The target is a DUF4262 domain-containing protein from Rhodococcus.

Target sequence: MCEMCDGKSAAQMERDLRRSIRRHGWALQYVQSGIDEYDVYPAYCYSVGHTAKGLPELVVTGRVADQSAQVLNDLGSWQASGLDLRPGDRHTAGGLDVYLVEVRECESWLLGAVAMYGRIRALQAVWADCRGLLPWEGAEDSTIVQPLLGPPRNGTGAP

Starting minibinder sequence: MAERLKGRVREIWVFLPEDDPDRVVLSLSHEQPSDSVLNIFVEFPAAKTDEEQRAYERFLREQFGVSDDDLAEAREKLRALRERRR

Structure prediction before any mutation:
């Protein structure tokens, strides 16, 4: 929450976001945090707008902004067209092989969506690496570069 | 097809968190030819040197396509916000 901005209040930001959602169906929020002189933390991107239609919001972590948008816009478009996205489903979106995981702590991550709708559901599109491996299938700490926001469907030892 | 996400920054907003004077949050509103809007939030510490500032600006240009005009606007907005606070 930012109280001081360049002439734009929190209420105005929310109104602008609502206008964007009306015009386009949903908006994407890309969050890059932890930039400092030593490290760049993994970014994440989430949707705001699907909840108004009774659908889950969508999240991806650990990818750059334009690829994140491609993933979420693909999935969002399919969902808006009637595809029932469920935890455990696998898709090719934004050129990535993704596995859907239920997000457990939406209030900690999808702040803009929670601010707009209160209670929400969300699915994370967990991408497979260049070997086709999901983070919990890899030999090393793949979850460092792609944080998981909920347990995998099979209940494996996620971080 | 490959270009639907190649919009440029249309608006830039600067936030100074009240509880942390050493942080700056930029909000970038990205104009897209697609059927969605992309809002980008970047948080970084206040630059202590000109070299740090140039590094942050290079990061913004390379990762998010922020133009030199956008960077100049953001610098001016940040300066004005800081003068209003102190």
């Amino acid at each position: 929450m930012c109280e001081m901005c360049d002439g734009k209040s929190a209420a105005q930001m929310e109104r602008d976001l609502r206008r964007s959602i009306r015009r386009h169906g949903w908006a994407l929020q890309y969050v890059q945090s932890g930039i400092d002189e030593y490290d760049v933390y993994p970014a994440y991107c989430y949707s705001v707008g699907h909840t108004a239609k009774g659908l889950p919001e969508l999240v991806v972590t650990g990818r750059v902004a334009d690829q994140s948008a491609q993933v979420l816009n693909d999935l969002g478009s399919w969902q808006a067209s009637g595809l029932d996205l469920r935890p455990g489903d696998r898709h090719t979106a934004g050129g990535l092989d993704v596995y859907l995981v239920e997000v457990r702590e939406c209030e900690s991550w999808l702040l803009g969506a929670v601010a707009m709708y209160g209670r929400i559901r969300a699915l994370q599109a967990v991408w497979a690496d260049c070997r086709g491996l999901l983070p919990w299938e890899g030999a090393e700490d793949s979850t460092i570069v792609q944080p998981l926001l909920g347990p995998p469907r099979n209940g494996t030892g996620a971080p | 097809m490959a270009e639907r996400l190649k919009g440029r920054v249309r608006e830039i907003w600067v936030f100074l968190p009240e509880d942390d004077p050493d942080r700056v949050v930029l909000s970038l509103s990205h104009e897209q030819p697609s059927d969605s809007v992309l809002n980008i939030f970047v948080e970084f510490p206040a630059a202590k040197t000109d070299e740090e500032q140039r590094a942050y600006e290079r990061f913004l240009r390379e990762q998010f396509g922020v133009s030199d005009d956008d960077l100049a606007e953001a610098r001016e907005k940040l300066r004005a916000l800081r003068e209003r606070r102190r």

All structures and binding effects described here are computed, not observed in experiments.

## Variant 1: L5M

What is the net effect on predicted binding when the starting design receives L5M?

Prediction: No net effect. The binder's loop residue L5 rests against target D66, and the longer methionine also reaches target A65. This extra reach brings no clear benefit, so the starting design remains the best design so far.

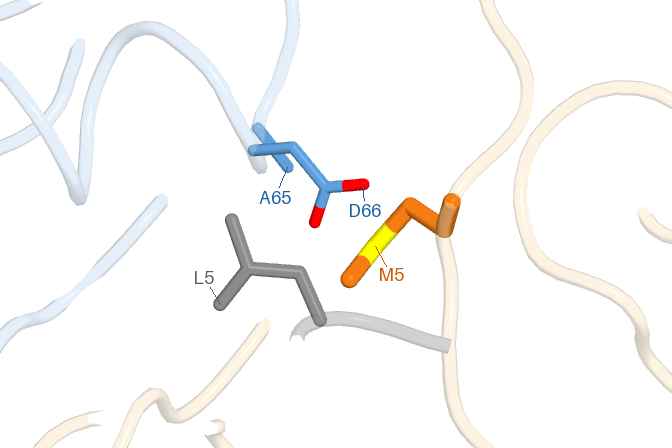
L5M near target A65 and D66, with the old binder laid onto the new pose, the old side chain gray, the new one orange and target residues blue. Throughout, dashed lines are the polar contacts of just the one model drawn; the description keeps to bonds found in a majority of the models.

## Variant 2: F15I

Is the F15I variant predicted to bind more strongly than the best design so far?

Prediction: No, about equally. On the binder's first strand, F15 lies against target C5 and M13. Isoleucine keeps only M13, which suggests that a smaller hydrophobic side chain suffices. F15 stays.

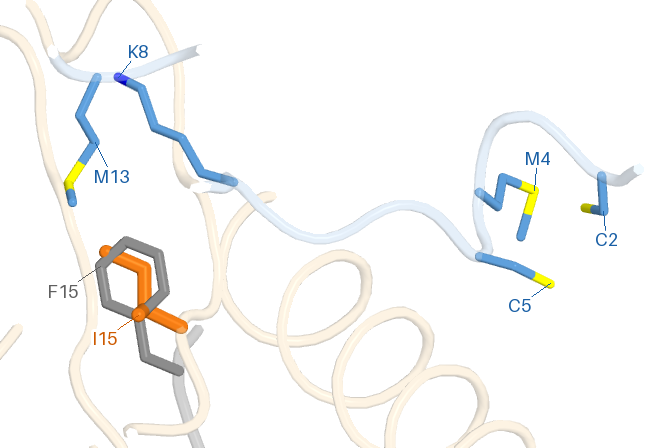
F15I with target residues including C5, K8 and M13.

## Variant 3: E18P

How does predicted binding shift, if at all, with E18P?

Prediction: It doesn't shift appreciably. The binder's loop residue E18 only grazes target E3, and proline makes no lasting contact, so there seems little to lose. The change is not kept.

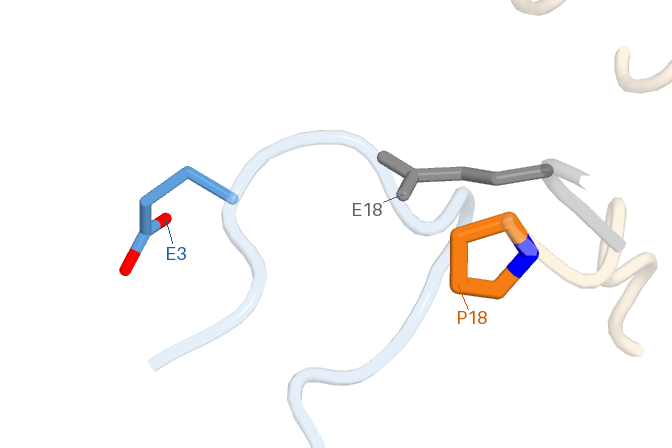
E18P beside target E3.

## Variant 4: N39W

Claim: N39W improves predicted binding over the best design so far. Agree or disagree?

Prediction: Disagree; it binds worse. N39 sits on the binder's third strand, which pairs with a target strand. Its backbone hydrogen-bonds to target L28 and Y30, and its side chain to target Q29. With tryptophan, the complex cannot be modelled reliably. The bulky ring probably fits poorly where a small polar group served, and N39 stays.

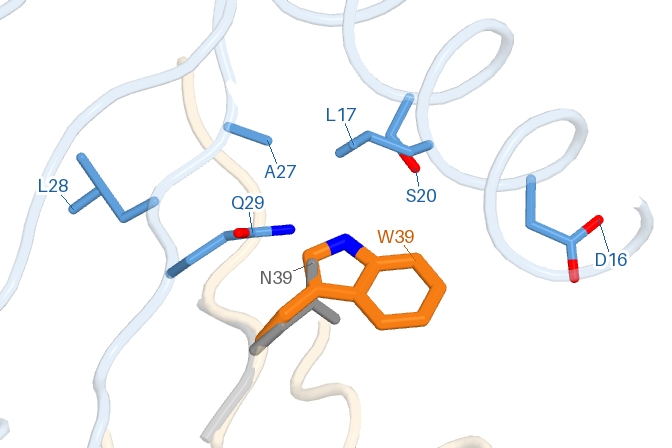
N39W among target residues including L17, S20, L28 and Q29.

## Variant 5: E18M and L38K

In which direction, if any, does predicted binding move with E18M and L38K together?

Prediction: Sharply downward. Before the changes, binder E18 skims target E3, while L38, on the pairing strand, packs against target L28. Afterward, no dependable binding arrangement emerges. Position 18 has already tolerated proline, so a charged lysine against the hydrophobic L28 is the likelier cause, though neither change is tested alone. Both are dropped.

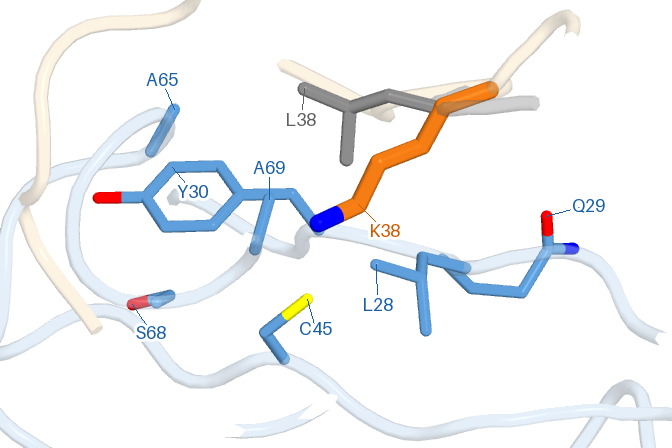
L38K near target L28, Y30 and A65, with the variant laid onto the earlier design's pose.

## Variant 6: D35G

What is the net effect of D35G on predicted binding?

Prediction: A large net gain. At the start of the binder's pairing strand, D35 has only glancing contact with target H24 and S77. Glycine instead makes a backbone hydrogen bond to H24. Elsewhere, binder W13 meets target M13, and hydrogen bonds form from the binder's V14 backbone to target D6 and from binder Q32 to target N73.

Glycine allows backbone angles that other residues resist, and it may let the strand settle closer to the target. D35G is carried forward.

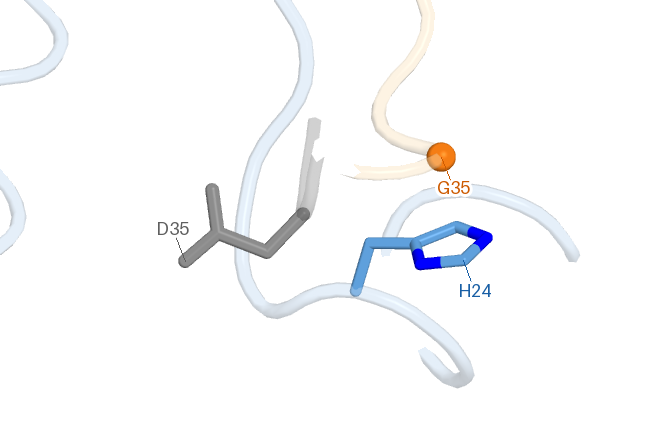
D35G beside target H24, with the old binder laid onto the new pose.

## Variant 7: L38M

Is the L38M variant a stronger predicted binder than the best design so far?

Prediction: Yes, stronger. Binder L38 touches only target L28, whereas methionine also reaches target Y30 and A65. A flexible, uncharged chain seems to fill this hydrophobic patch more fully. L38M joins D35G in the best design so far.

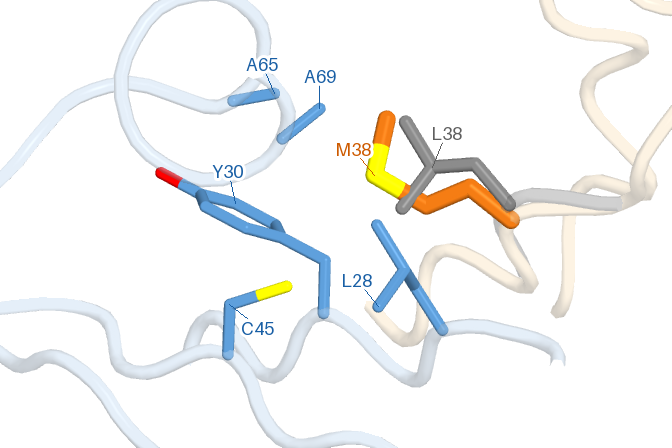
L38M among target L28, Y30, C45, A65 and A69.

## Variant 8: R4Q

Does R4Q shift predicted binding, and if so, which way?

Prediction: It doesn't shift noticeably. At this binder loop position, arginine and glutamine both merely brush target D66, so the positive charge appears to contribute little. R4 stays.

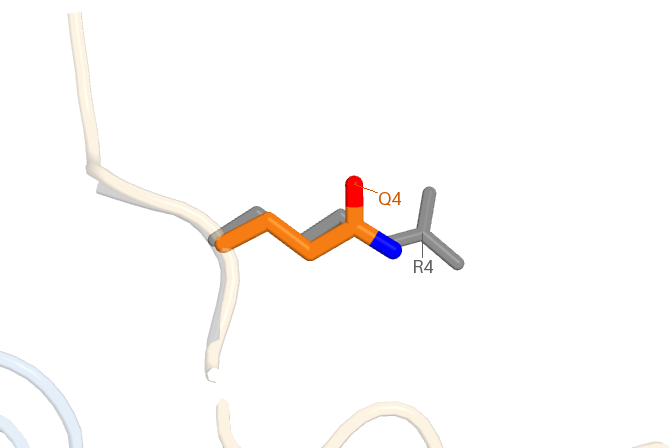
R4Q, with no target residue close enough to be drawn.

## Variant 9: S27V and F64Y

Claim: S27V with F64Y makes a better predicted binder than the best design so far. Agree or disagree?

Prediction: Agree, it binds better. On the binder's second strand, S27 hardly reaches target M13, while valine packs against it, a natural hydrophobic match. In the binder's first helix, F64 lies against target Y30 and A65; tyrosine trades these contacts for a hydrogen bond to target Q32.

The binder's first strand also changes partners: W13 and F15 gain target S9, W13 gains target Q12, and contacts with target K8 and D6 are lost. Neither change can be credited separately, and both are carried forward.

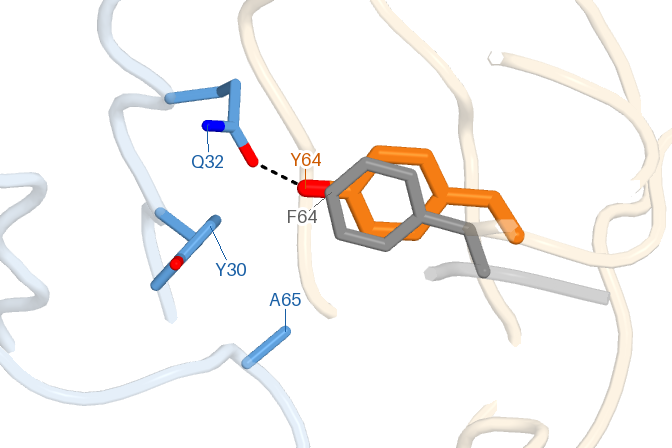
F64Y with target Y30, Q32 and A65.

## Variant 10: R4Q in the new background

Which way, if any, does predicted binding move when R4Q is added to the updated design?

Prediction: Neither way. Binder R4 now has no persistent target contact, and glutamine only grazes target D66. The position still looks peripheral, and the change is not kept.

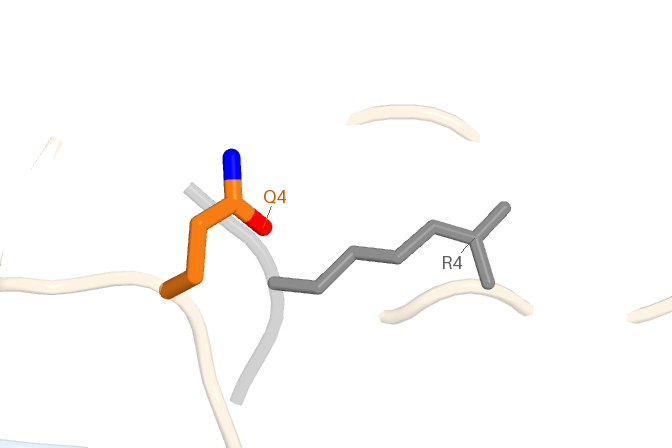
R4Q, with no target residue near enough to show.

## Variant 11: W13Y and E18K

What is the net effect on predicted binding of combining W13Y and E18K?

Prediction: No net effect. On the binder's first strand, W13 covers target S9, Q12 and M13. Tyrosine gives up S9 but hydrogen-bonds to target D16. At binder position 18, lysine reaches target M4, where glutamate had no stable partner. Neither change is adopted.

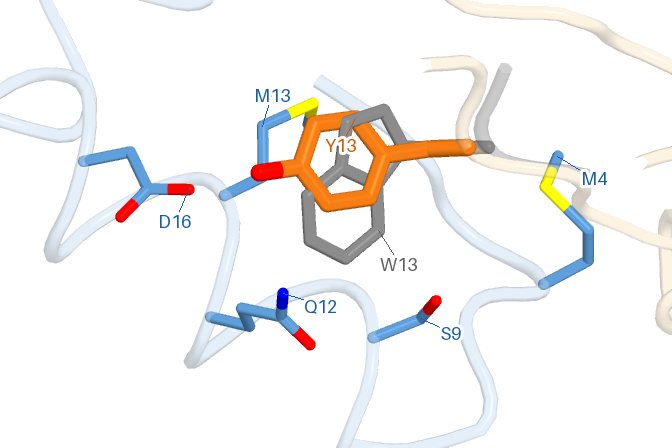
W13Y with target M4, S9, Q12, M13 and D16.

## Variant 12: E18K

Is E18K alone predicted to bind more strongly than the best design so far?

Prediction: No, about the same. Unlike the glutamate, the binder's new lysine touches target E3, but it forms no salt bridge, and binder F15 loses target S9. Reversing this loop's charge appears to offer little, so E18 stays.

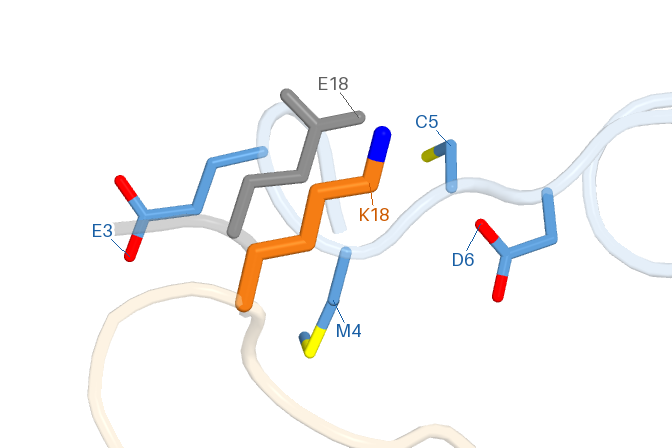
E18K near target E3, M4, C5 and D6.

## Variant 13: S34D and V37G

How does predicted binding shift, if at all, with S34D and V37G?

Prediction: It shifts downward. The binder's loop residue S34 lightly touches target H24, and aspartate loses that contact. On the pairing strand, V37 packs against target S20 and hydrogen-bonds to it through the backbone. Glycine loses both interactions, keeping only the backbone pairing with target L28. Neighboring binder S36 also loses its hydrogen bonds to target S20 and W26.

A new salt bridge from binder R10 to target D16 does not make up the difference. Removing valine plausibly loosens the strand, although S34D may contribute. Both changes are dropped.

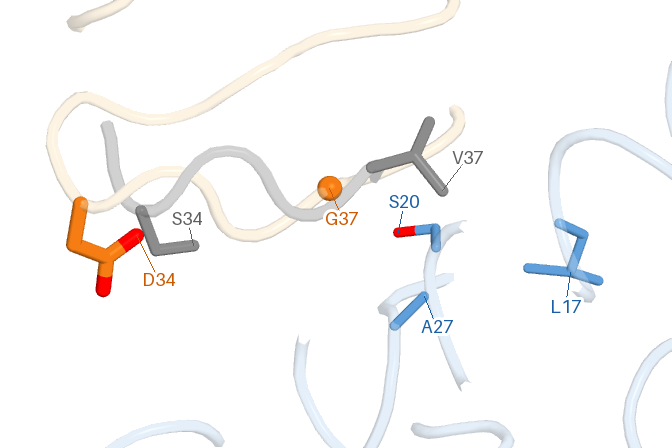
V37G and S34D with target L17, S20 and A27.

## Variant 14: W13Y

Claim: W13Y alone improves predicted binding over the best design so far. Agree or disagree?

Prediction: Disagree; it's about equal. The binder's tyrosine again keeps target Q12 and M13, loses S9 and bonds to D16. The hydrogen bond may simply offset the smaller ring. W13 stays.

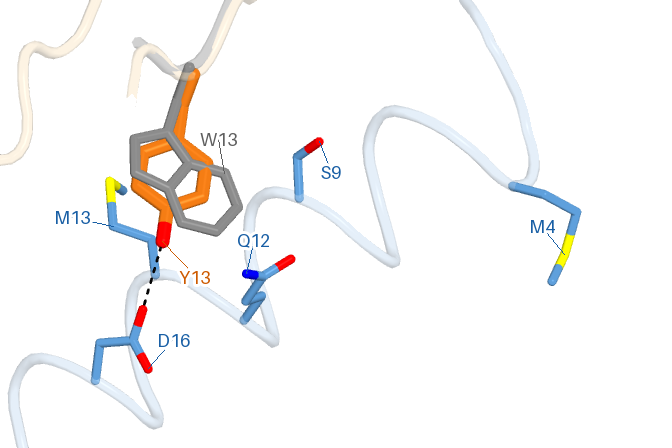
W13Y alone, beside target S9, Q12, M13 and D16.

## Variant 15: R4Q and W13Y

In which direction, if any, do R4Q and W13Y together move predicted binding?

Prediction: There is no clear movement. Binder Q4 skims target D66, where arginine had no steady partner. This time binder Y13 retains tryptophan's contacts with target S9, Q12 and M13 while bonding to D16. The added bond still brings no advantage, and neither change is kept.

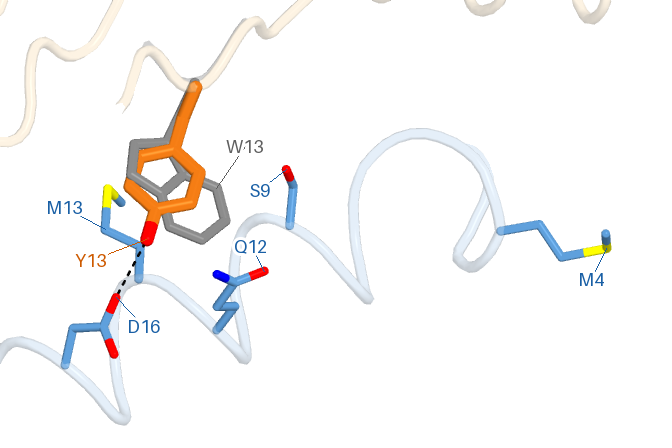
W13Y with target residues including S9, Q12, M13 and D16.

## Variant 16: K77P

What net effect does K77P have on predicted binding?

Prediction: A net loss. Position 77 lies in the binder's second helix, and neither lysine nor proline holds a target contact, so contacts do not explain the result. Proline lacks the backbone hydrogen that a helix needs and may disturb the binder's fold. K77 stays.

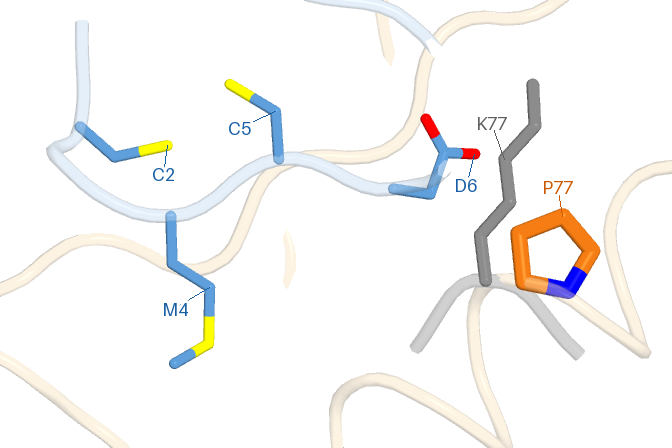
K77P with target C2, M4, C5 and D6.

## Variant 17: Y64S

Is the Y64S variant a stronger predicted binder than the best design so far?

Prediction: No, far weaker. Binder Y64 hydrogen-bonds to target Q32, while serine makes no lasting target contact. Both have a hydroxyl, but serine's is probably too close to the helix to reach. Since earlier designs managed with phenylalanine, losing the ring's bulk may matter as well. Y64 stays.

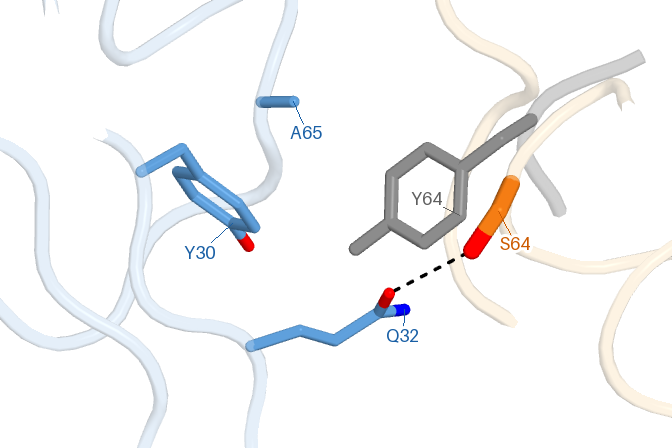
Y64S with target Y30, Q32 and A65.

## Variant 18: R4Q and E11K

What shift in predicted binding, if any, comes with R4Q and E11K?

Prediction: No real shift. Binder Q4 again only brushes target D66. On the binder's first strand, E11 sits near target D16, another negative charge. Lysine removes this pairing but finds no stable partner, suggesting that the repulsion costs little. Neither change is adopted.

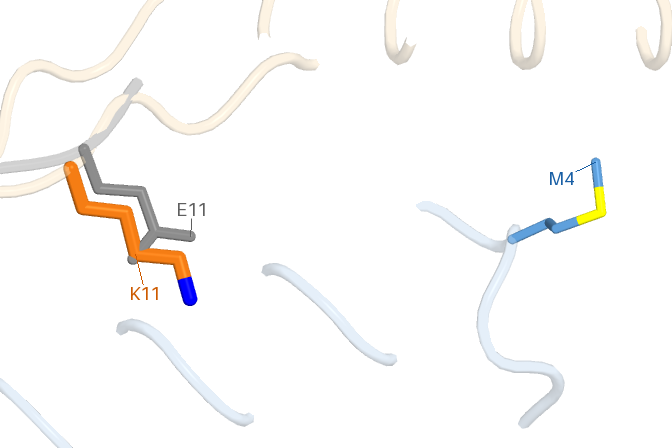
E11K with target M4.

## What this target wants from a binder

The best design overall is variant 9, which carries S27V, D35G, L38M and F64Y. Its interface is modelled with confidence, and it is predicted to bind far better than the starting design.

Final sequence: MAERLKGRVREIWVFLPEDDPDRVVLVLSHEQPSGSVMNIFVEFPAAKTDEEQRAYERFLREQYGVSDDDLAEAREKLRALRERRR

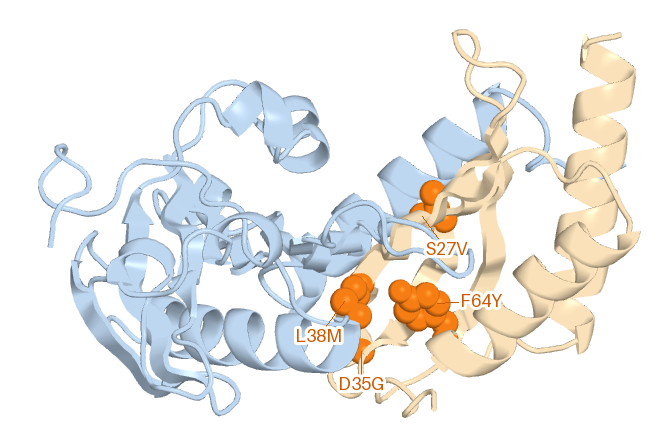
The whole final complex, with the target pale blue, the binder pale orange and side chains that differ from the start as orange spheres.

The predictions favor a binder strand whose residues 37, 39 and 41 pair through their backbones with target L28, Y30 and Q32. Along that strand, they favor glycine at 35, methionine at 38 against target L28 and Y30, and the compact, polar N39 facing target Q29. Binder S36 and V37 hold the region around target S20.

Beside the strand, the predictions favor valine at binder position 27 against target M13 together with tyrosine at 64 reaching target Q32. Binder positions 13 and 15 also cover target M13: tryptophan or tyrosine serves at 13, and phenylalanine or isoleucine at 15. The changes tried at binder positions 4, 5, 11 and 18 offer no predicted gain.

The predictions argue against tryptophan at binder position 39, serine at 64 and proline at 77. They also disfavor lysine at 38 and glycine at 37, though each of those was tested only alongside another change.